A nanobody against a DUF2849 domain-containing protein

The target is a DUF2849 domain-containing protein from a Deltaproteobacteria bacterium.

Target sequence: MPPATHWVVTASFTDDGSNAYRRADGTWSRALAEAGLLTEEATGKVHAAQAVADEQRLISDPYVIEVHASDSKVEALSARERIRATGPTVPIRRPDSGLRR

Starting nanobody, numbered sequentially along the chain: QVQLQESGGGLVQAGGSLRLSCAASGSTSRIKDMGWYRQAPGKQRELLASIRSSGYADYADSVKDRFTISRDNAKNTVYLQINSLKPEDTAVYYCNSEDLLPDFSVEEYWGQGTQVTVSS

Folding the sequences together gives this model.
């Protein structure tokens, strides 16, 4: 199928601030590829509102973004959302130190 | 409405460093993140780094070893430390913010830019 406009609900995990994507089953992933694809922006806004109401301990600042989806790829329309989707890009904290070097 | 004011640009020798600043004013309570872009002559504007209100930062691969973004939430100001500057870093550097709207969409605001020129 050709790429088509979809919507994804994204947020930040409260514990470390990393990027979160809402799955179709209502759980949250760090991978955009696992995000539940919505065909209506309004549905994403309802889910974001529910997350604010019910999931504050897990995620913060939910919002809806546009993506283009094809059979095997999901790509955010904005450059900012694309680099956030490539995983953590903060200065790397080593697992054994817990602090940025 | 958010207003962004960049400062700290200038002429610097290759290998040198600069610290860019961007102060946000106006309706700043809904800013979810701020970021830095640059645009070299004849090129498209490119995203360099962004930082969330939590302090979590994202970097483009091309600059992640040399650039550091940070923020001071009390001053609504973000900084871009740019080290080991090269002539190809010569560009206008733009500050950007994204505001989280009440309807869970986002809106962008841009500064006027600050020139960074790296001499060999």
């Amino acid at each position: 199928m050709p790429p088509a406009t979809h919507w994804v609900v994204t947020a930040s995990f409260t514990d470390d601030g990393s990027n979160a994507y809402r799955r179709a089953d209502g759980t949250w992933s760090r991978a955009l590829a696992e995000a539940g694809l919505l065909t209506e922006e309004a549905t994403g806004k309802v889910h974001a509102a529910q997350a604010v109401a019910d999931e504050q301990r897990l995620i913060s600042d939910p919002y809806v973004i546009e993506v283009h989806a094809s059979d095997s790829k999901v790509e955010a329309l904005s450059a900012r959302e694309r680099i956030r989707a490539t995983g953590p890009t903060v200065p790397i904290r080593r697992p054994d130190s817990g602090l940025r070097r | 409405q958010v207003q962004l004011q960049e400062s700290g640009g200038g002429l610097v020798q290759a290998g040198g460093s600069l610290r860019l600043s961007c102060a946000a004013s106006g309706s700043t309570s809904r800013i979810k993140d701020m970021g830095w872009y640059r645009q070299a002559p004849g090129k498209q504007r490119e995203l360099l780094a962004s930082i969330r209100s939590s302090g979590y930062a994202d970097y483009a691969d091309s600059v992640k070893d040399r650039f550091t973004i940070s923020r001071d939430n009390a001053k609504n100001t973000v900084y871009l430390q740019i080290n080991s500057l090269k002539p190809e870093d010569t560009a206008v550097y733009y500050c950007n913010s994204e505001d989280l709207l009440p309807d869970f969409s986002v809106e962008e605001y841009w500064g006027q830019g600050t020139q960074v020129t790296v001499s060999s």

All structures and outcomes here come from a predictive model, not from measurement, and real binding may differ.

The first design changes the nanobody's Tyr56 to Gln, Asn96 to Pro and Leu100 to Trp, and scores far below the start. In CDR2, Tyr56 lies against the target's Asp16, Gly17, Ser18 and Val90, whereas Gln reaches only Ile92. In CDR3, Pro96 cannot keep Asn's hydrogen bond to the target's Arg80, though Trp100 still rests on Asp61 and Tyr63. The binder's Asp33 also lets go of Arg80, so the damage may be shared. The start remains the running best.

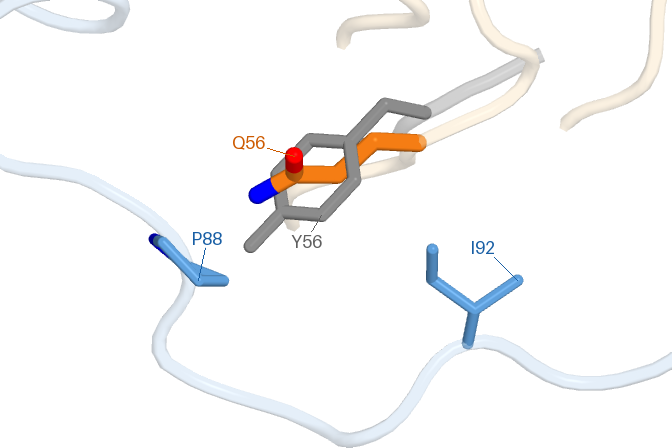
Tyr56 to Gln near the target's Pro88 and Ile92, with the old binder overlaid on the new pose, the old side chain gray, the new one orange and target residues blue. Throughout, dashed lines are the polar contacts of just the one model drawn; the text counts only contacts that most of the models share.

Ser50 to Ile, Asp103 to Ser and Phe104 to Ser are together predicted to be very harmful. Phe104 in CDR3 sits against a target helix at Lys45, Ala48, Ala49 and Val52. Ser keeps the backbone hydrogen bond to Val64 but leaves that largely nonpolar patch uncovered, while Ser103 gives up the salt bridge to Lys45. These losses probably outweigh Ile50's added contact with the target's Arg84.

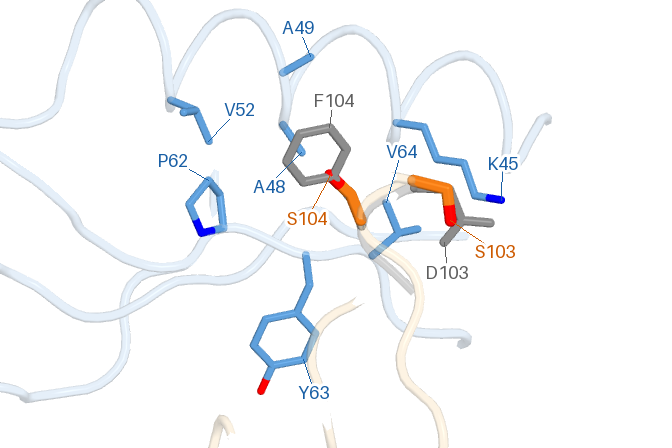
Phe104 to Ser and Asp103 to Ser, with the target's Lys45, Ala48, Ala49 and Val52.

With Gly35 to Lys, Tyr59 to Val and Asp103 to Ser, the design falls far below the running best. The model cannot place it reliably, so only the old contacts offer clues. Tyr59 leaned on the target's Val90, Asp103 paired with Lys45, and a Lys at 35 could bring bulk and positive charge close to the target's Arg80.

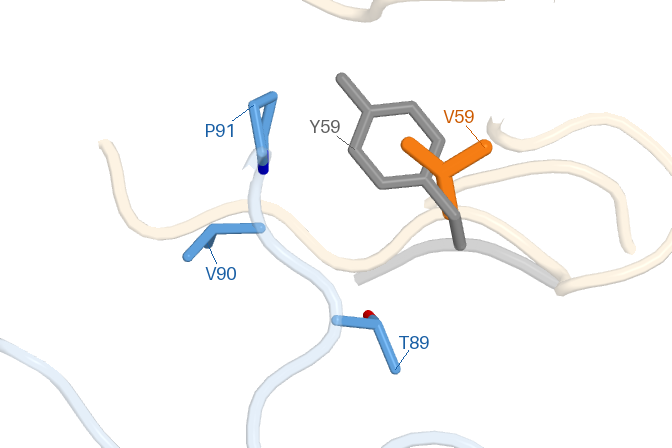
Tyr59 to Val, overlaid on the earlier pose beside the target's Thr89, Val90 and Pro91.

Next come Met34 to Tyr, Arg52 to Thr and Leu100 to Asn, which score below the running best. Arg52 in CDR2 hydrogen-bonds to the target's Ser12, Asn19 and Gly17 backbone, and the short Thr finds no lasting partner. The polar Asn100 only grazes the Asp61 and Tyr63 surface that Leu covered. Position 34 stays marginal, so the other mutations are likelier causes.

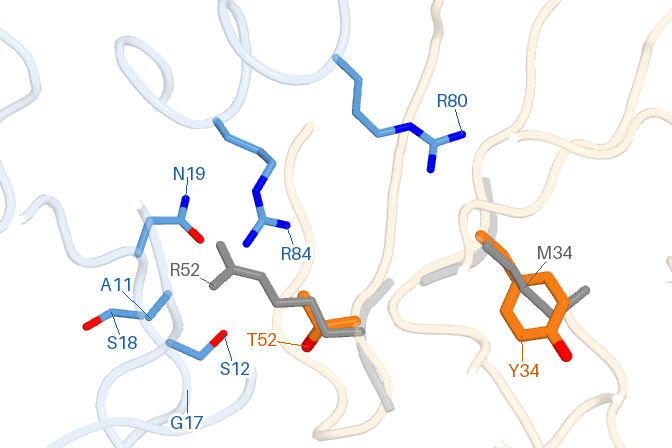
Arg52 to Thr and Met34 to Tyr, with the target's Ser12, Gly17, Asn19 and Arg80.

Tyr56 to Arg with Ser105 to Met is predicted to be harmless, scoring about level with the running best, which stays unchanged. Arg56 retains only the target's Ser18, and neighbouring Ala57 loses its backbone hydrogen bond to Val90. Met105, however, reaches the target's Glu41, Lys45 and Val64, where Ser had no stable contact. Gain and loss may cancel, or neither may matter much.

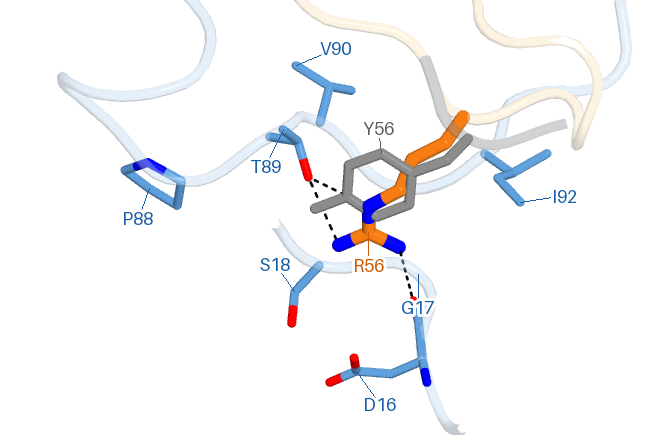
Tyr56 to Arg among the target's Asp16, Gly17, Ser18 and Val90.

A design carrying Tyr56 to Trp, Glu98 to His and Asp103 to Glu scores below the running best. Trp56 touches the target's Ser18 and hydrogen-bonds to the Asp16 backbone, but leaves Gly17 and Val90. In CDR3, His98 reduces the salt bridge with Arg80 to a hydrogen bond. Glu103 keeps its charge yet hardly meets Lys45, suggesting that side-chain length matters there too.

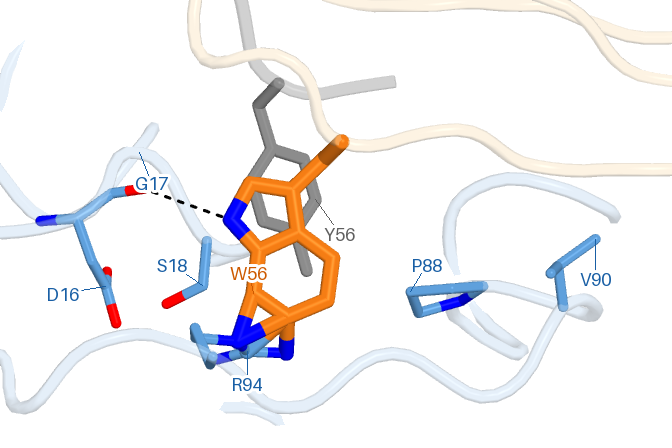
Tyr56 to Trp, with the target's Asp16, Gly17, Ser18 and Val90.

Combining Asp58 to Gln, Ser97 to Trp and Phe104 to Ile is predicted to do great harm. No dependable complex emerges. Asp58 had lain against the target's Ile83 and Arg84 and hydrogen-bonded to Thr89. Ile104 may cover the helix less well than a flat ring, and Trp97 adds considerable bulk, but the effects cannot be separated.

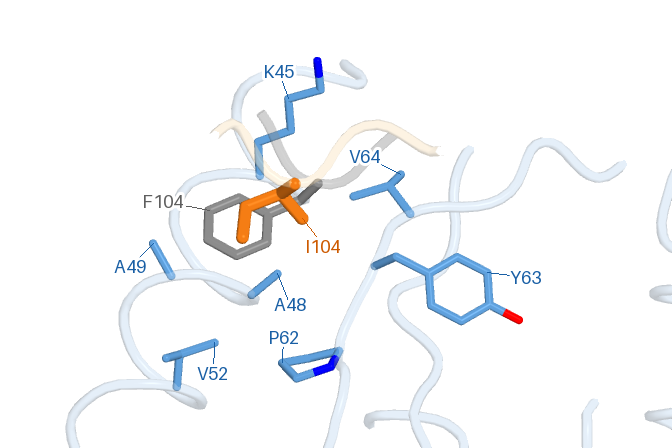
Phe104 to Ile facing the target's Lys45, Ala48, Ala49 and Val52.

Arg52 to Asn and Glu98 to Leu put the design far below the running best, again without a trustworthy binding position. Leu cannot form Glu98's salt bridge to the target's Arg80, a plausible cost. Asn52 is shorter than Arg but can still hydrogen-bond, and this pair does not reveal its own effect.

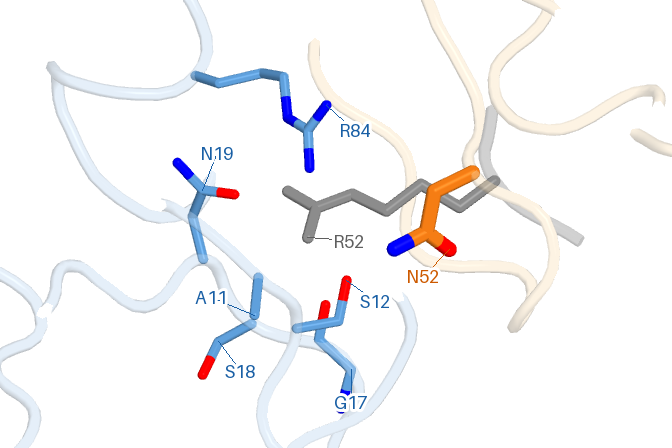
Arg52 to Asn, overlaid on the earlier pose near the target's Ser12, Gly17, Asn19 and Arg84.

The predicted effect of Ser50 to Arg, Glu98 to Asp and Asp103 to Gly is harmful. Asp98 preserves the salt bridge to the target's Arg80, and the binder's Glu108 adds another. But Arg50 makes little contact with Arg80, perhaps repelled by it, and the binder's Asp33 disengages from that residue too. Gly103 has no side chain to pair with Lys45.

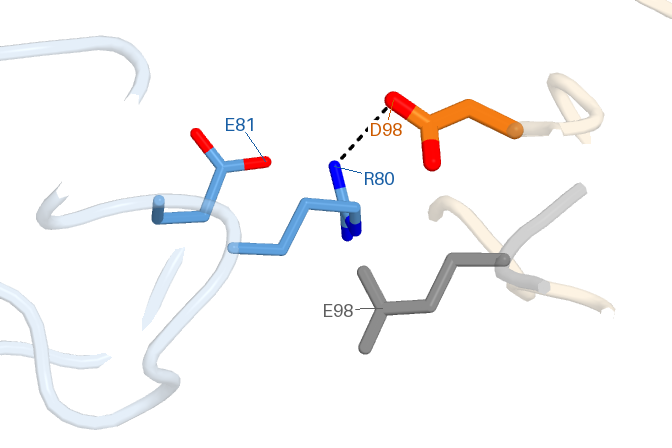
Glu98 to Asp beside the target's Arg80 and Glu81.

Changing Tyr56 to Phe, Asp58 to Trp and Glu98 to Arg gives a design that scores far below the running best. Its placement is too uncertain to read contacts from. Two acids facing the target's Arg80 and Arg84 are gone, one replaced by a positive charge, which seems a likelier cause than the missing hydroxyl at 56.

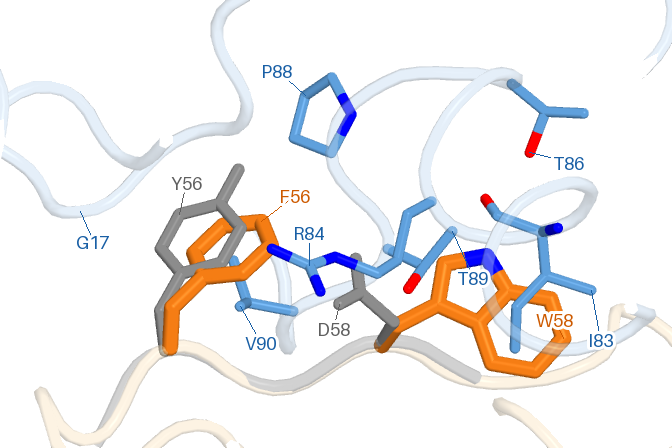
Tyr56 to Phe and Asp58 to Trp, overlaid on the earlier pose with the target's Gly17, Ile83, Arg84 and Thr89.

Ser53 to Arg together with Val106 to Thr is predicted to be helpful, and the design becomes the running best. Ser53 in CDR2 only brushed the target's Asp61, whereas Arg is long enough to form a salt bridge with it. Thr106, shaped much like Val, stays on Tyr63. The binder's Ser50 and Glu108 gain polar links to Arg80, while Ala57 loses its bond to Val90 and Phe104 slips off Lys45. The new charge pair is an appealing explanation, though neither mutation is tested alone.

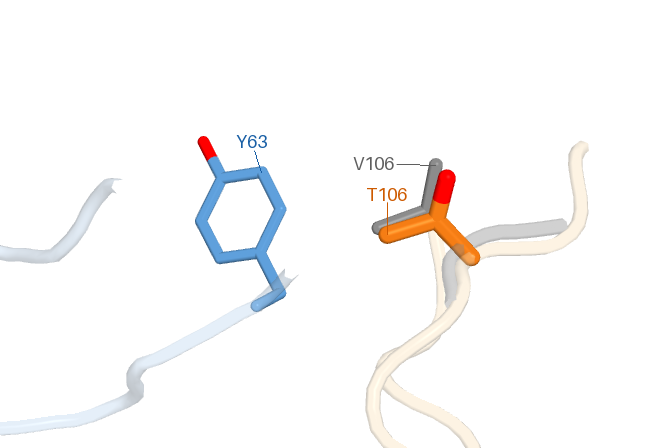
Val106 to Thr against the target's Tyr63.

On this background, Leu100 to Lys and Phe104 to Ile are predicted to be severely harmful. The model settles on no convincing arrangement. Both mutations alter nonpolar CDR3 contacts, Leu100 on the target's Asp61 and Tyr63 and Phe104 on Ala48, Ala49 and Val52. Any attraction between Lys100 and Asp61 apparently fails to compensate.

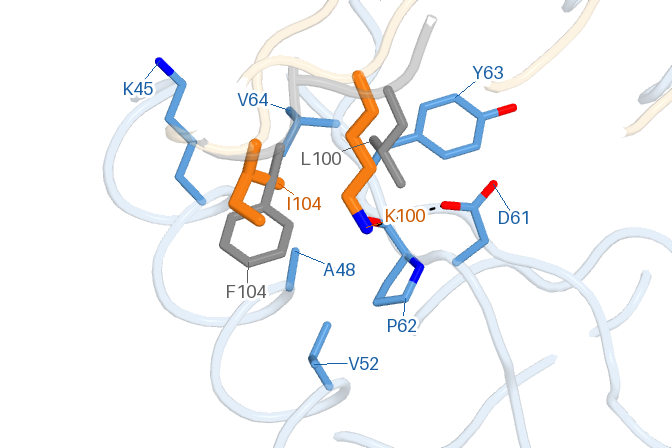
Phe104 to Ile and Leu100 to Lys, with the target's Ala48, Val52, Asp61 and Tyr63.

Asp33 to Gly with Tyr56 to Trp scores below the running best. In CDR1, Gly33 gives up both close contact with the target's Arg80 and a salt bridge to Arg84. Trp56 shifts from Gly17 and Ser18 to Pro88 and Ile92. The binder's Ser50 and Glu108 also lose their links to Arg80, so a looser hold on that arginine may contribute.

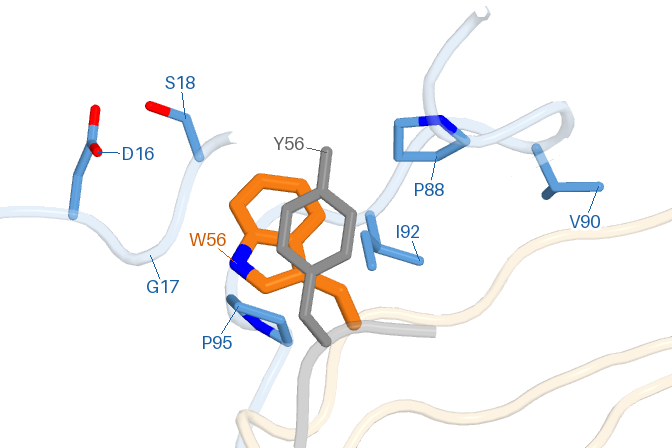
Tyr56 to Trp amid the target's Gly17, Ser18, Pro88 and Ile92.

With Arg52 to Asn, Asp99 to Thr and Ser105 to Thr, the design scores far above the running best and takes its place. Arg52 bonded to the target's Gly17 backbone and Asn19, but held its positive charge near Arg84. Neutral Asn keeps the Gly17 bond and adds one to Ser12, while the binder's Asp58 takes over Asn19. Relief of repulsion may therefore help, even though Asp33 loses its salt bridge to Arg84. Thr99 and Thr105 make little or no contact, but could influence the shape of CDR3. The earlier poor result with Asn52 may have owed more to its partner, Leu98.

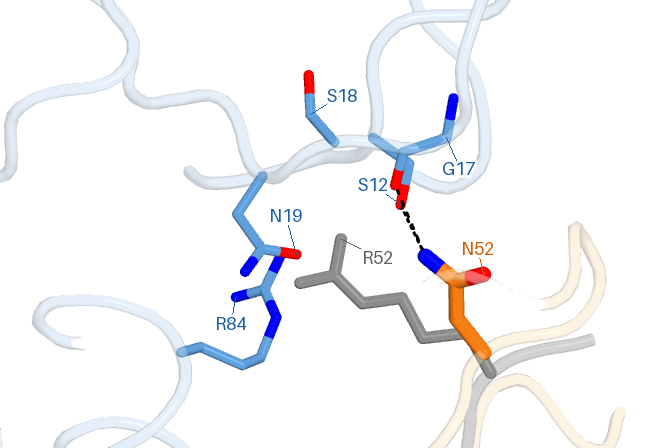
Arg52 to Asn, with the target's Ser12, Gly17, Asn19 and Arg84.

Asn52 to Arg, Tyr56 to Leu and Tyr59 to Thr are predicted to be harmful as a set. Arg52 returns positive charge to the vicinity of the target's Arg84, and the bonds from 52 to Ser12 and from Asp58 to Asn19 disappear. Leu56 keeps Gly17 but loses Ser18 and Tyr's hydrogen bond to the Pro88 backbone. Position 59 is peripheral either way.

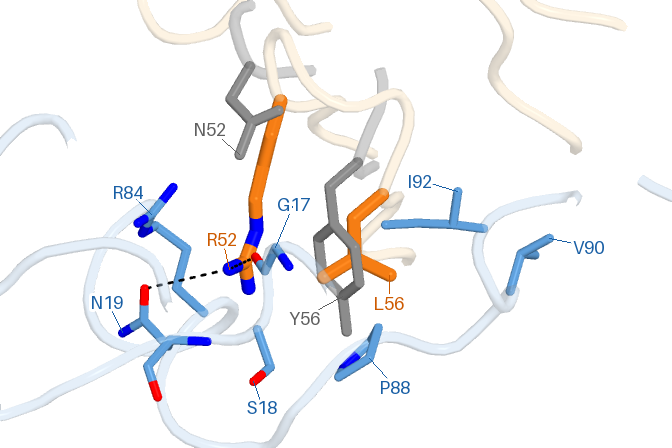
Tyr56 to Leu and Asn52 to Arg near the target's Gly17, Asn19, Arg84 and Pro88.

Introducing Asp33 to Ser, Leu100 to Glu and Asp103 to Gly drops the design far below the running best. Ser33 can hydrogen-bond to the target's Arg80, but Glu100 replaces a snug nonpolar contact with a negative charge beside Asp61, which is probably costly. Gly103 forfeits the Lys45 salt bridge, and the binder's Lys32 loses its hydrogen bond to Tyr63.

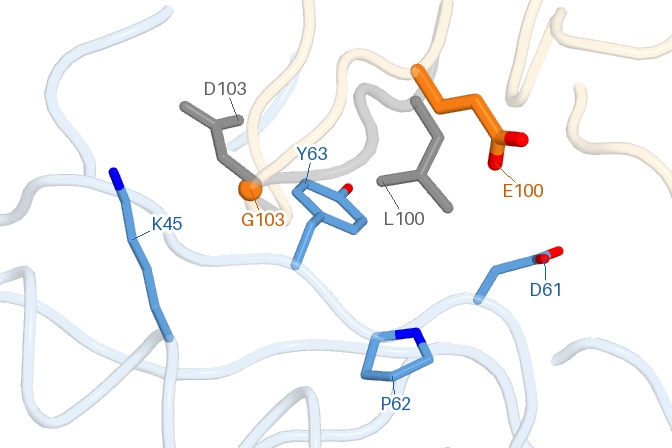
Leu100 to Glu and Asp103 to Gly, with the target's Lys45, Asp61 and Tyr63.

A design with Asn52 to Arg, Thr105 to Ser and Glu108 to Asp scores well below the running best, by a large margin. Arg52 again sits near the target's Arg84 and misses Ser12, and Ser105 loses Thr's faint contact with Glu41 and Lys45. Asp108 gains a salt bridge to Arg80, but the binder's Asp33 and Ser50 lose interactions with it. Both returns to Arg52 are consistent with a preference for Asn, though neither isolates it.

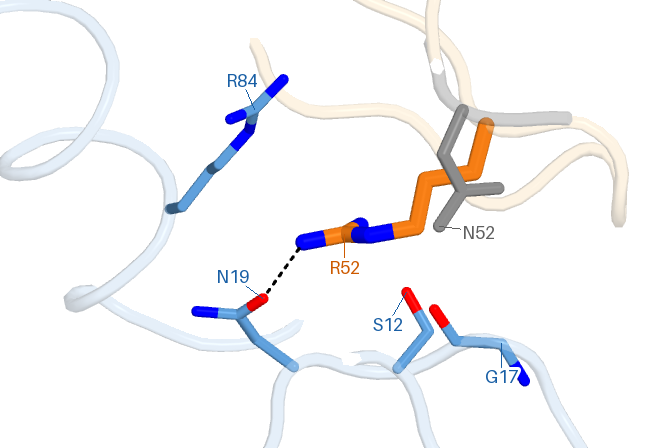
Asn52 to Arg beside the target's Ser12, Gly17, Asn19 and Arg84.

The best design overall carries Arg52 to Asn, Ser53 to Arg, Asp99 to Thr, Ser105 to Thr and Val106 to Thr. It scores far above the start, and its interface is modelled with confidence.

Final sequence: QVQLQESGGGLVQAGGSLRLSCAASGSTSRIKDMGWYRQAPGKQRELLASINRSGYADYADSVKDRFTISRDNAKNTVYLQINSLKPEDTAVYYCNSETLLPDFTTEEYWGQGTQVTVSS

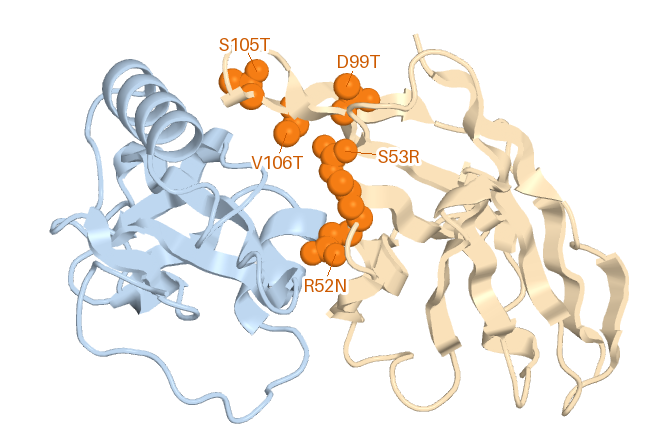
The whole final complex, with the target pale blue, the binder pale orange and side chains that differ from the start as orange spheres.

The predictions favor a binder that surrounds the target's Arg80 and Arg84 with acidic and small polar side chains, here Asp33, Ser50, Asp58, Asn96 and Glu98, with framework Leu47 against Ala79, Arg80 and Ile83. In CDR2 they favor a neutral hydrogen-bonding Asn52 for the target's Ser12 and Gly17, and a positive Arg53 for Asp61. Tyr56 suits Gly17 and Ser18, although Arg is tolerated there alongside Met105. The target's Tyr63 is met by Lys32, Leu100 and Thr106, while its neighbouring helix appears to want an aromatic Phe104 over Ala48, Ala49 and Val52 and a short acid, Asp103, at Lys45.

The predictions argue against adding positive charge near Arg80 and Arg84, removing the acids that face them, putting polar or charged residues at 100, and replacing Asp103 or Phe104. Since every design changes several residues at once, these position-by-position preferences remain inferences.